The target was a DUF1905 domain-containing protein.

Target sequence: MWPLRARTGEGSTAVDVTGEIVHWRGPSPFHFVRLPDELAAEVAEVSRDVTYGWGMVPVDAALGATRWTTSLFPKNGGYLLPVKDVVRRTEGVDVGDVVTVSMEIRVRR

Starting antibody Fv, numbered sequentially along each chain: VH: QVQLQESGPGLVKPSQTLSLTCSFSGFSLDDDGQIVGWIRQPSGKGLEWLAHIFWYGITLYNPSLKSRLTISKDTSKNQVSLKITSVTAADTAVYFCAHFNLKDPELTYWGQGTLVTVSS VL: DIQMTQSTSSLSASVGDRVTITCRASQSIYKELNWYQQKPGKAVKLLIYYASNLKSGVPSRFSGSGSGTDYTLTISSLQQEDFATYFCQQIHSKTGTFGQGTKLEIK

Modelled complex:
Amino acid sequence: MWPLRARTGEGSTAVDVTGEIVHWRGPSPFHFVRLPDELAAEVAEVSRDVTYGWGMVPVDAALGATRWTTSLFPKNGGYLLPVKDVVRRTEGVDVGDVVTVSMEIRVRR
Amino acid sequence: QVQLQESGPGLVKPSQTLSLTCSFSGFSLDDDGQIVGWIRQPSGKGLEWLAHIFWYGITLYNPSLKSRLTISKDTSKNQVSLKITSVTAADTAVYFCAHFNLKDPELTYWGQGTLVTVSS
Amino acid sequence: DIQMTQSTSSLSASVGDRVTITCRASQSIYKELNWYQQKPGKAVKLLIYYASNLKSGVPSRFSGSGSGTDYTLTISSLQQEDFATYFCQQIHSKTGTFGQGTKLEIK
């Protein structure tokens, strides 16, 4: 387990998030990967140092050859990593696929 | 520049559904860090947040009103909509939409507001 | 959820006075707080973000301070155009809740 506190300075190291792509069905549907509990707990411990506010933790993400910026959304004691529609289409992944997303927490400001 | 404009019915009868639209320019809700919220203010009272919609599509509702609220977006039209079911006189208020920017909070803008009166 | 309390609902002051408006959070919000000005018939304006940063174009007589649960907006020398309602918003959690507002009346 890598300590996020040691990595919140310049040159933060990317970590892998492996999980199933899930579709949130509702009036404004979106796709996400839920962080494993152990990683979510580590993010929560360092979130004060890295959040932009609103409970969000900014990240740079990569899946395959595609990169995007987003923020981890706090939910039910954990975090969701949103996966943009363009990323899913470009990488040919969909609901139910298990993917590994490389994420790096961005330094605030 | 960011601009937001609320539109709504003006007058709604009790028990009906109130529908509001926020039309905006100067940002896209699909861009990272963009948040649109609906806030209301009854005459002479404070501000009550109703719902937020985040750029990744997650919605959040005020728990006291959650069963009655639906927020949705239409990114191609640069619009966010709010519906409130089963309205009563307590829903009479000025309704605002606002844009919040997670990455740069200085870029926070509100619409002018639209008055909705619930009266039989 | 995080409750925001502005204990003073209205305040009267004269032009030239130093005015302080307070806002208290139900838990620590780590300076993640905005201050707004609301005038009748006009859009709500952001004055201060992150508790103490002055929005560009806002007069320098406005300032914000505080930490933890207790935050203040100060107007160092009140002007006639400062008649308005002032409210805080926490931006620490995803709910973004508001204080009740403080109406500033010029004598």
């Amino acid at each position: 387990m890598w300590p996020l506190r040691a990595r919140t300075g310049e040159g933060s190291t990317a970590v892998d998030v492996t999980g199933e792509i899930v579709h949130w069905r509702g009036p404004s549907p979106f796709h996400f990967v839920r962080l494993p509990d152990e990683l979510a707990a580590e993010v929560a411990e360092v979130s004060r140092d890295v959040t932009y506010g609103w409970g969000m933790v900014p990240v740079d993400a990569a899946l395959g050859a595609t990169r995007w910026t987003t923020s981890l959304f706090p939910k039910n004691g954990g975090y969701l990593l949103p996966v943009k529609d363009v990323v899913r289409r470009t990488e040919g992944v969909d609901v139910g696929d298990v993917v590994t997303v490389s994420m790096e927490i961005r330094v605030r400001r | 520049q960011v601009q937001l404009q609320e539109s709504g019915p003006g007058l709604v009868k009790p028990s009906q559904t109130l529908s509001l639209t926020c039309s905006f320019s100067g940002f896209s809700l699909d861009d990272d860090g963009q948040i649109v919220g609906w806030i209301r203010q009854p005459s002479g009272k404070g501000l009550e947040w109703l719902a937020h919609i985040f750029w990744y599509g997650i919605t959040l509702y005020n728990p006291s009103l959650k069963s009655r609220l639906t927020i949705s977006k239409d990114t191609s039209k640069n619009q966010v909509s709010l519906k409130i079911t089963s309205v009563t006189a307590a829903d009479t208020a000025v309704y605002f939409c606002a844009h919040f920017n997670l990455k740069d909070p200085e870029l926070t803008y509100w619409g002018q507001g639209t008055l909705v009166t619930v009266s039989s | 959820d995080i409750q925001m309390t502005q204990s003073t609902s209205s305040l009267s002051a004269s032009v030239g006075d130093r005015v302080t408006i307070t806002c208290r959070a139900s838990q620590s919000i780590y300076k993640e707080l905005n201050w707004y000005q609301q005038k009748p018939g006009k859009a709500v304006k952001l004055l201060i973000y992150y508790a103490s940063n002055l929005k560009s174009g806002v007069p320098s007589r406005f300032s914000g301070s505080g930490s933890g649960t207790d935050y203040t907006l100060t107007i160092s020398s009140l002007q006639q155009e400062d008649f308005a309602t002032y409210f805080c918003q926490q931006i620490h959690s995803k709910t973004g809740t508001f204080g009740q507002g403080t109406k500033l009346e010029i004598k």

All complexes were modeled, and the binding outcomes drawn from them were predictions rather than measurements.

## Design 1

With light p.Ile91Leu and p.Gly96Phe, computed binding went down sharply from the starting template. Light Ile91 had packed against target Trp54 and shared a backbone hydrogen bond with it, while light Gly96 had grazed it. The new side chains may have crowded the tryptophan, but no reliable pose emerged to show this.

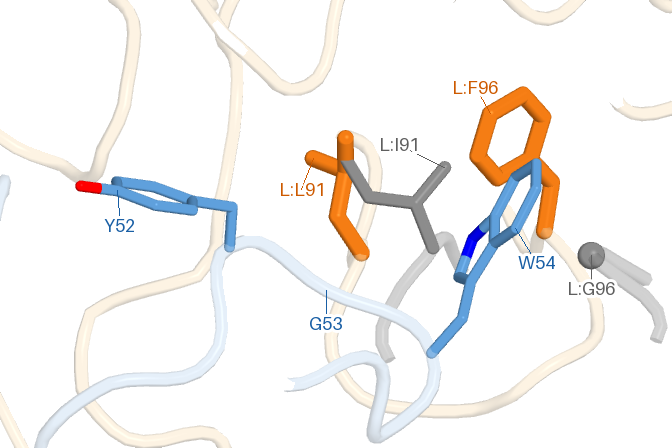
Light p.Ile91Leu and p.Gly96Phe, old side chains gray and new orange, with target Tyr52, Gly53 and Trp54 in blue. In every panel, a dashed line is a polar contact in that particular model; only those that persist from model to model count as bonds in the text.

## Design 2

Heavy p.Asp32Thr was predicted to weaken binding. The aspartate had brushed target Thr69 and Thr70, whereas threonine held no lasting contact. Heavy Lys103 also left target Tyr52, so the cost may have been partly indirect.

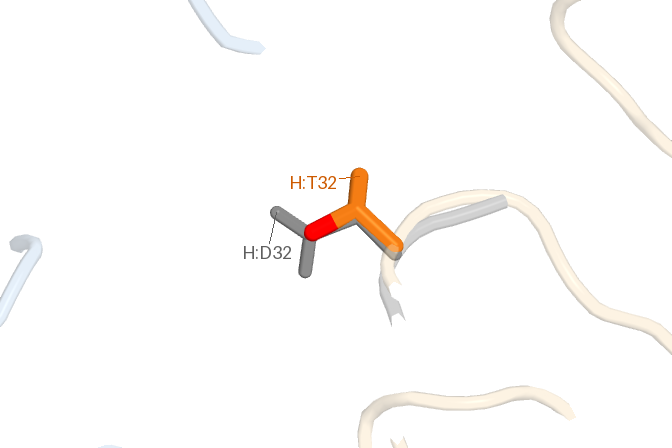
Heavy p.Asp32Thr, with the old binder overlaid on the new pose and no target residue near enough to draw.

## Design 3

Predicted affinity was lower with heavy p.Tyr56Arg and light p.Gly96Leu. Arginine traded target Pro82 for Phe30 and Phe73, and leucine pressed against target Trp54. The pose shifted, and new hydrogen bonds to target Ser28 and Lys75 apparently failed to offset packing lost at target Tyr52, Met56 and Ser71.

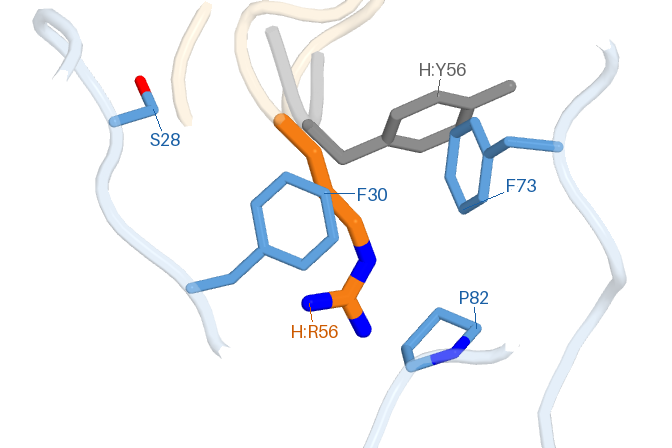
Heavy p.Tyr56Arg near target Ser28, Phe30, Phe73 and Pro82, with the old binder overlaid on the new pose.

## Design 4

Heavy p.Asp32Asn and p.Tyr61Phe were predicted to strengthen binding, and both entered the template. Asparagine settled against target Thr69 and Thr70, which aspartate had only skimmed, and heavy Trp55 gained a hydrogen bond to that Thr70. Heavy residue 61 remained at the fringe of target Pro27. A neutral amide may have been easier to bury than a carboxylate, though neither edit was tried alone.

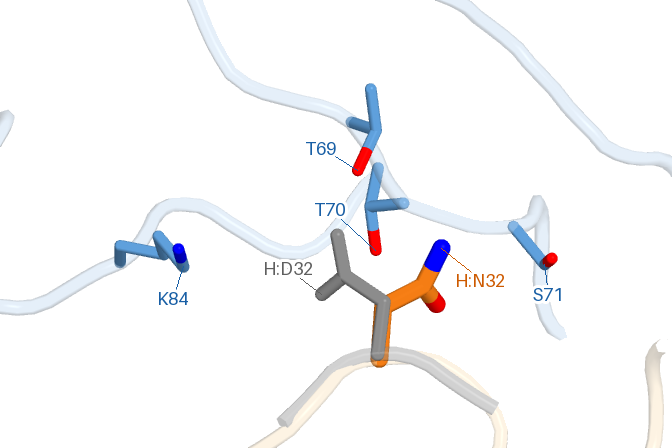
Heavy p.Asp32Asn beside target Thr69, Thr70, Ser71 and Lys84.

## Design 5

Computed binding went up greatly with heavy p.Tyr56Phe and p.Ile58Met, and this design became the template. Tyrosine had lain against target Pro82 and Lys84, hydrogen-bonding to the target Thr69 backbone. Phenylalanine instead nestled among target Phe30, Phe73 and Pro82. Methionine kept isoleucine's contacts with both target rings and reached target Lys75, while heavy Leu60 joined in at target Phe73. Together the edits probably fitted this hydrophobic patch more closely.

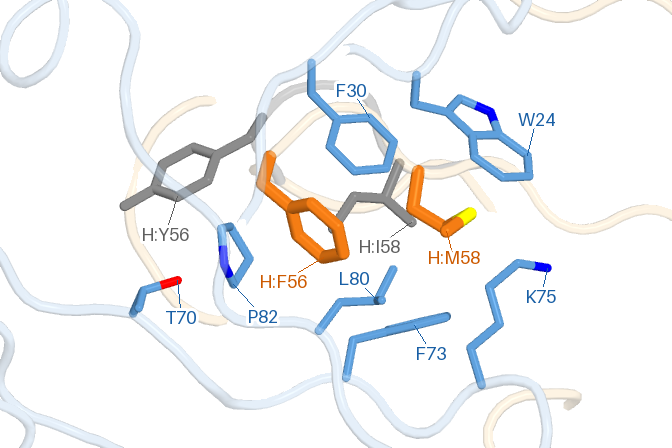
Heavy p.Tyr56Phe and p.Ile58Met among target Phe30, Phe73, Lys75 and Pro82.

## Design 6

The design carrying heavy p.Ile35Gly and p.Leu60Tyr was predicted to bind much more weakly. Glycine gave up isoleucine's contact with target Trp54, and heavy Asn32 lost its packing against target Thr69 and Thr70. Tyrosine kept target Phe73 and added Met56 and Pro74, including a hydrogen bond to the proline's backbone. These gains seemingly could not compensate for the losses.

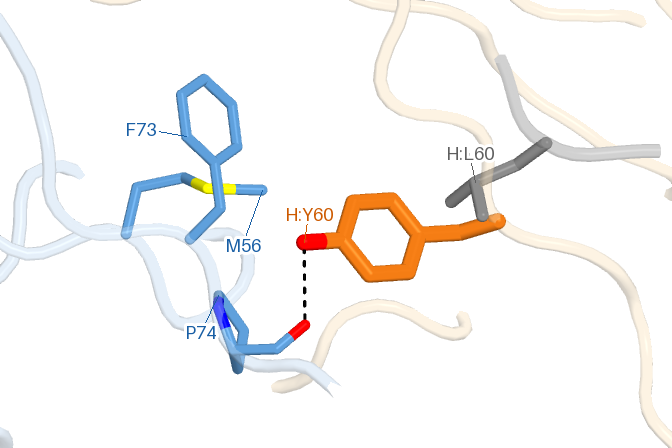
Heavy p.Leu60Tyr with target Met56, Phe73 and Pro74.

## Design 7

Heavy p.Gly57Lys with light p.Ser93Pro gave far lower predicted affinity. Both positions had been marginal contacts. Lysine now formed a salt bridge with target Asp85, and proline met target Trp54, Gly55, Phe73 and Pro74. However, light His92 lost its backbone hydrogen bond to target Gly55, and light Glu32 its salt bridge to target Arg48. Rigid proline may have distorted the light CDR3 loop.

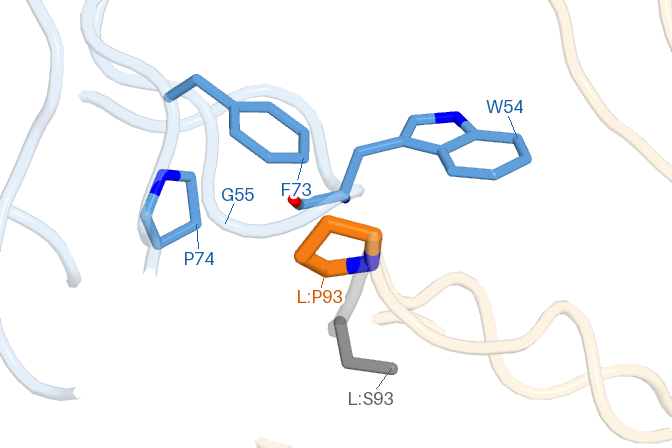
Light p.Ser93Pro near target Trp54, Gly55, Phe73 and Pro74, with the old binder overlaid on the new pose.

## Design 8

Pairing heavy p.Leu60Tyr with light p.Ser93Pro was predicted to weaken binding severely. Tyrosine simply kept leucine's contact with target Phe73. Proline again added packing, but the backbone hydrogen bonds from light His92 and Lys94 to target Gly55 and Trp54 disappeared. This repetition suggested that proline disturbed the backbone pairing, although it was never tested alone.

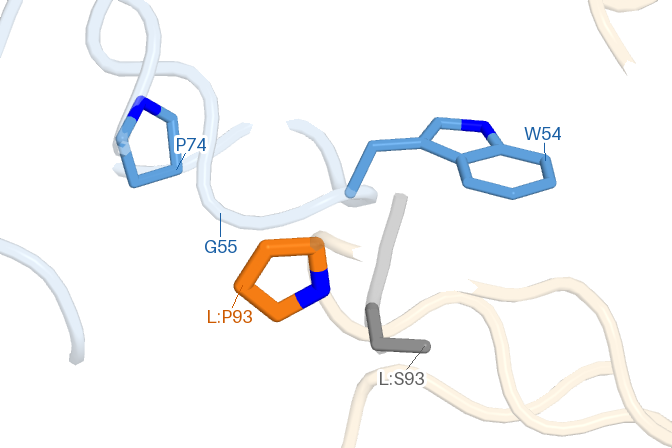
Light p.Ser93Pro beside target Trp54, Gly55 and Pro74.

## Design 9

After heavy p.Phe56Tyr and light p.Tyr30Ala, computed binding went down steeply. The restored tyrosine left target Phe30 and Phe73 to lie against Pro82 and Lys84. Alanine could not reach target Arg48 as light Tyr30 had, and the light Glu32 salt bridge to that arginine also broke. Either site could have accounted for the drop.

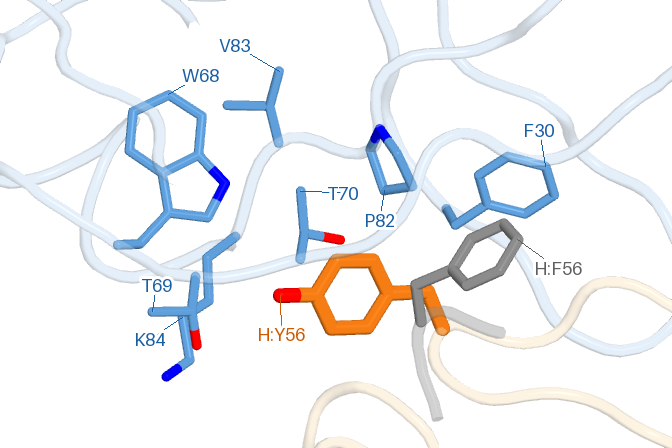
Heavy p.Phe56Tyr with target Phe30, Thr69, Pro82 and Lys84.

## Design 10

Predicted affinity was much lower with heavy p.Phe61Leu and p.Phe100Arg. Neither residue at heavy 61 held a target contact. Heavy Phe100 had rested against target Trp54, which arginine hardly reached. The tryptophan also lost its packing with heavy Leu102 and its backbone hydrogen bond with light Ile91. A charge in this hydrophobic pocket was the likelier cause.

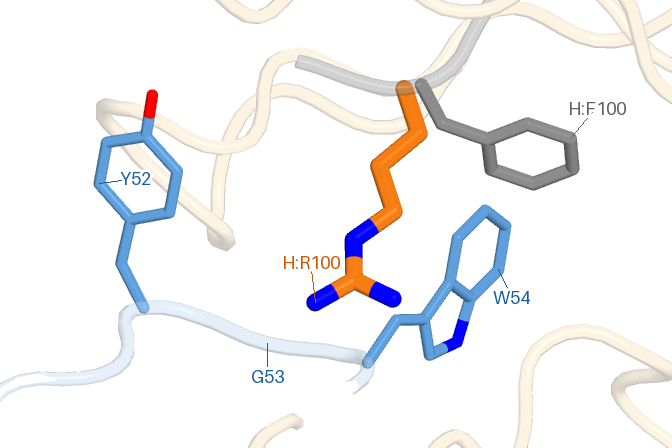
Heavy p.Phe100Arg near target Tyr52, Gly53 and Trp54.

## Design 11

With heavy p.Phe56Tyr and light p.Gly96Ile, the Fv was predicted to bind far more weakly. This time tyrosine kept target Phe30 and Phe73, left Pro82 and hydrogen-bonded to the Pro74 backbone. Isoleucine leaned on target Trp54, which glycine had scarcely met. Heavy Asn32 lost its packing and light Glu32 its salt bridge, suggesting that the added bulk was accommodated at the expense of other contacts.

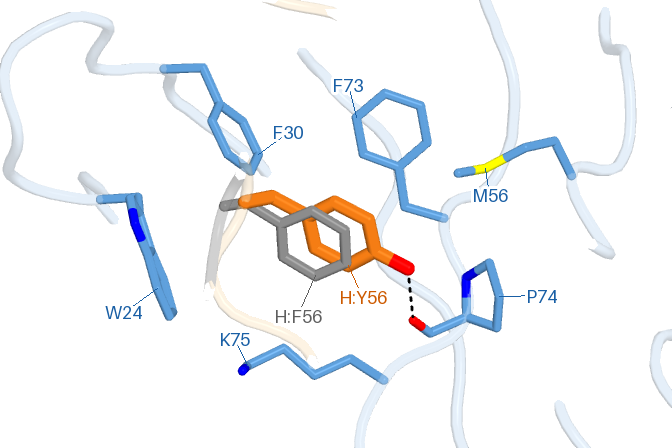
Heavy p.Phe56Tyr among target Phe30, Met56, Phe73 and Pro74, with the old binder overlaid on the new pose.

## Design 12

Heavy p.Lys103Tyr gave higher predicted affinity and was carried into the template. Lysine had only grazed target Tyr52, whereas tyrosine packed against it and hydrogen-bonded to target Ser71. Light Tyr50 also closed onto target Tyr52, although heavy Asn32 lost some packing. An aromatic ring tipped with a hydroxyl apparently suited this partly polar site.

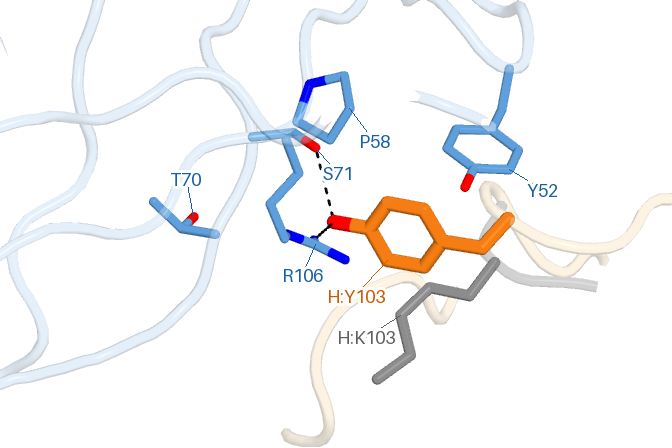
Heavy p.Lys103Tyr with target Tyr52, Pro58, Ser71 and Arg106.

## Design 13

Heavy p.Asn32Asp and p.Tyr103Glu sent computed binding down markedly. Both acids formed salt bridges with target Arg106, and glutamate stayed against target Tyr52, but the old residues' hydrogen bonds to target Thr69 and Ser71 were gone. Stripping water from two carboxylates may have cost more than the bridges returned.

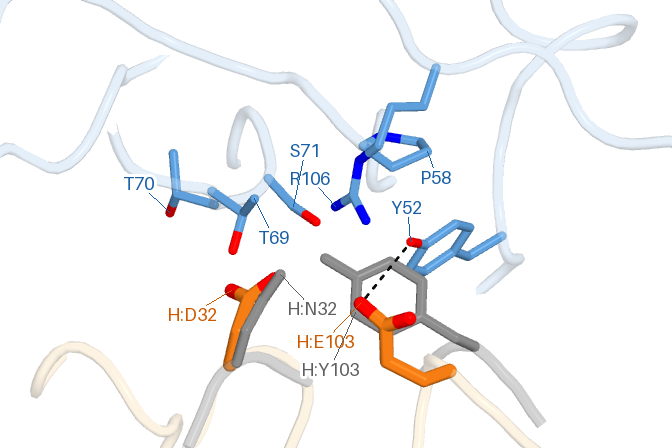
Heavy p.Asn32Asp and p.Tyr103Glu near target Tyr52, Thr69, Ser71 and Arg106.

## Design 14

Predicted affinity was essentially unchanged by heavy p.Thr59Val and light p.Gln89Tyr, so the template stayed. Valine touched target Pro27 as the similarly shaped threonine had. Light residue 89 lost only a faint contact with target Trp54.

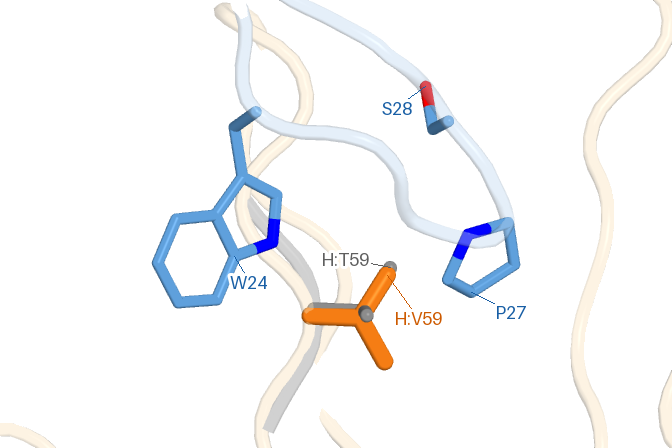
Heavy p.Thr59Val beside target Trp24, Pro27 and Ser28.

## Design 15

Light p.Glu32Ile and p.Ile91Gly were predicted to weaken binding. Light residue 32 exchanged its salt bridge with target Arg48 for packing against target Gly53. Glycine preserved the backbone hydrogen bond to target Trp54 but had no side chain to support its ring. Both losses plausibly contributed.

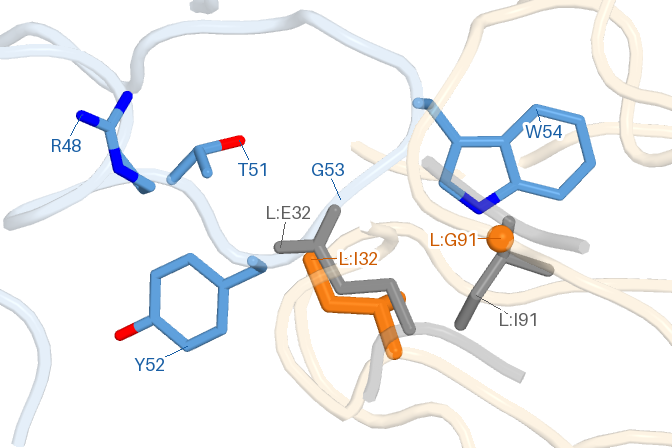
Light p.Glu32Ile and p.Ile91Gly with target Arg48, Gly53 and Trp54.

## Final template

Design 12 was the best overall and was predicted to bind far more tightly than the start. It carried heavy p.Asp32Asn, p.Tyr56Phe, p.Ile58Met, p.Tyr61Phe and p.Lys103Tyr, with the light chain unchanged.

Final sequence: VH: QVQLQESGPGLVKPSQTLSLTCSFSGFSLDDNGQIVGWIRQPSGKGLEWLAHIFWFGMTLFNPSLKSRLTISKDTSKNQVSLKITSVTAADTAVYFCAHFNLYDPELTYWGQGTLVTVSS VL: DIQMTQSTSSLSASVGDRVTITCRASQSIYKELNWYQQKPGKAVKLLIYYASNLKSGVPSRFSGSGSGTDYTLTISSLQQEDFATYFCQQIHSKTGTFGQGTKLEIK

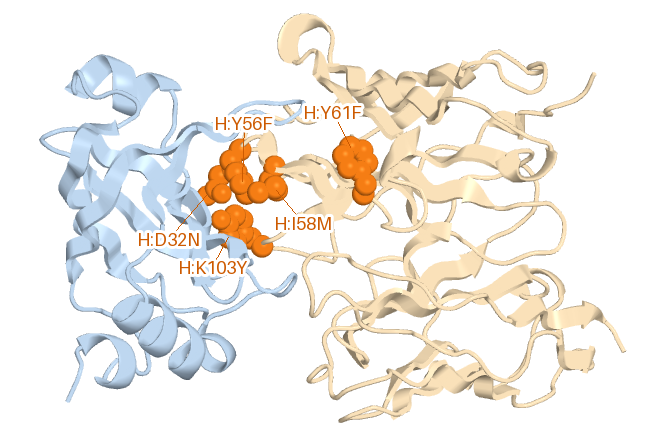
The final complex, target pale blue and binder pale orange, with side chains that differ from the start as orange spheres.

## What the predictions favored

The predictions favored enclosing target Trp54 with hydrophobic heavy Ile35, Phe100 and Leu102 and light Ile91, while the backbone of light residues 91, 92 and 94 paired with target Trp54 and Gly55. The patch around target Phe30 and Phe73 was best served by nonpolar heavy Phe56 and Met58 together. Neutral hydrogen-bonding side chains were preferred at heavy 32 and 103: asparagine by target Thr69, and tyrosine by target Tyr52 and Ser71. An aromatic light Tyr30 and an acidic light Glu32 held target Arg48.

The predictions disfavored designs with bulk at light 96, proline at light 93, tyrosine at heavy 60, arginine at heavy 100, paired acids at heavy 32 and 103, or glycine replacing the side chains around target Trp54. All of these came in paired edits, so individual blame remained uncertain. Extra contacts and salt bridges did not pay when they displaced that enclosure or the backbone pairing.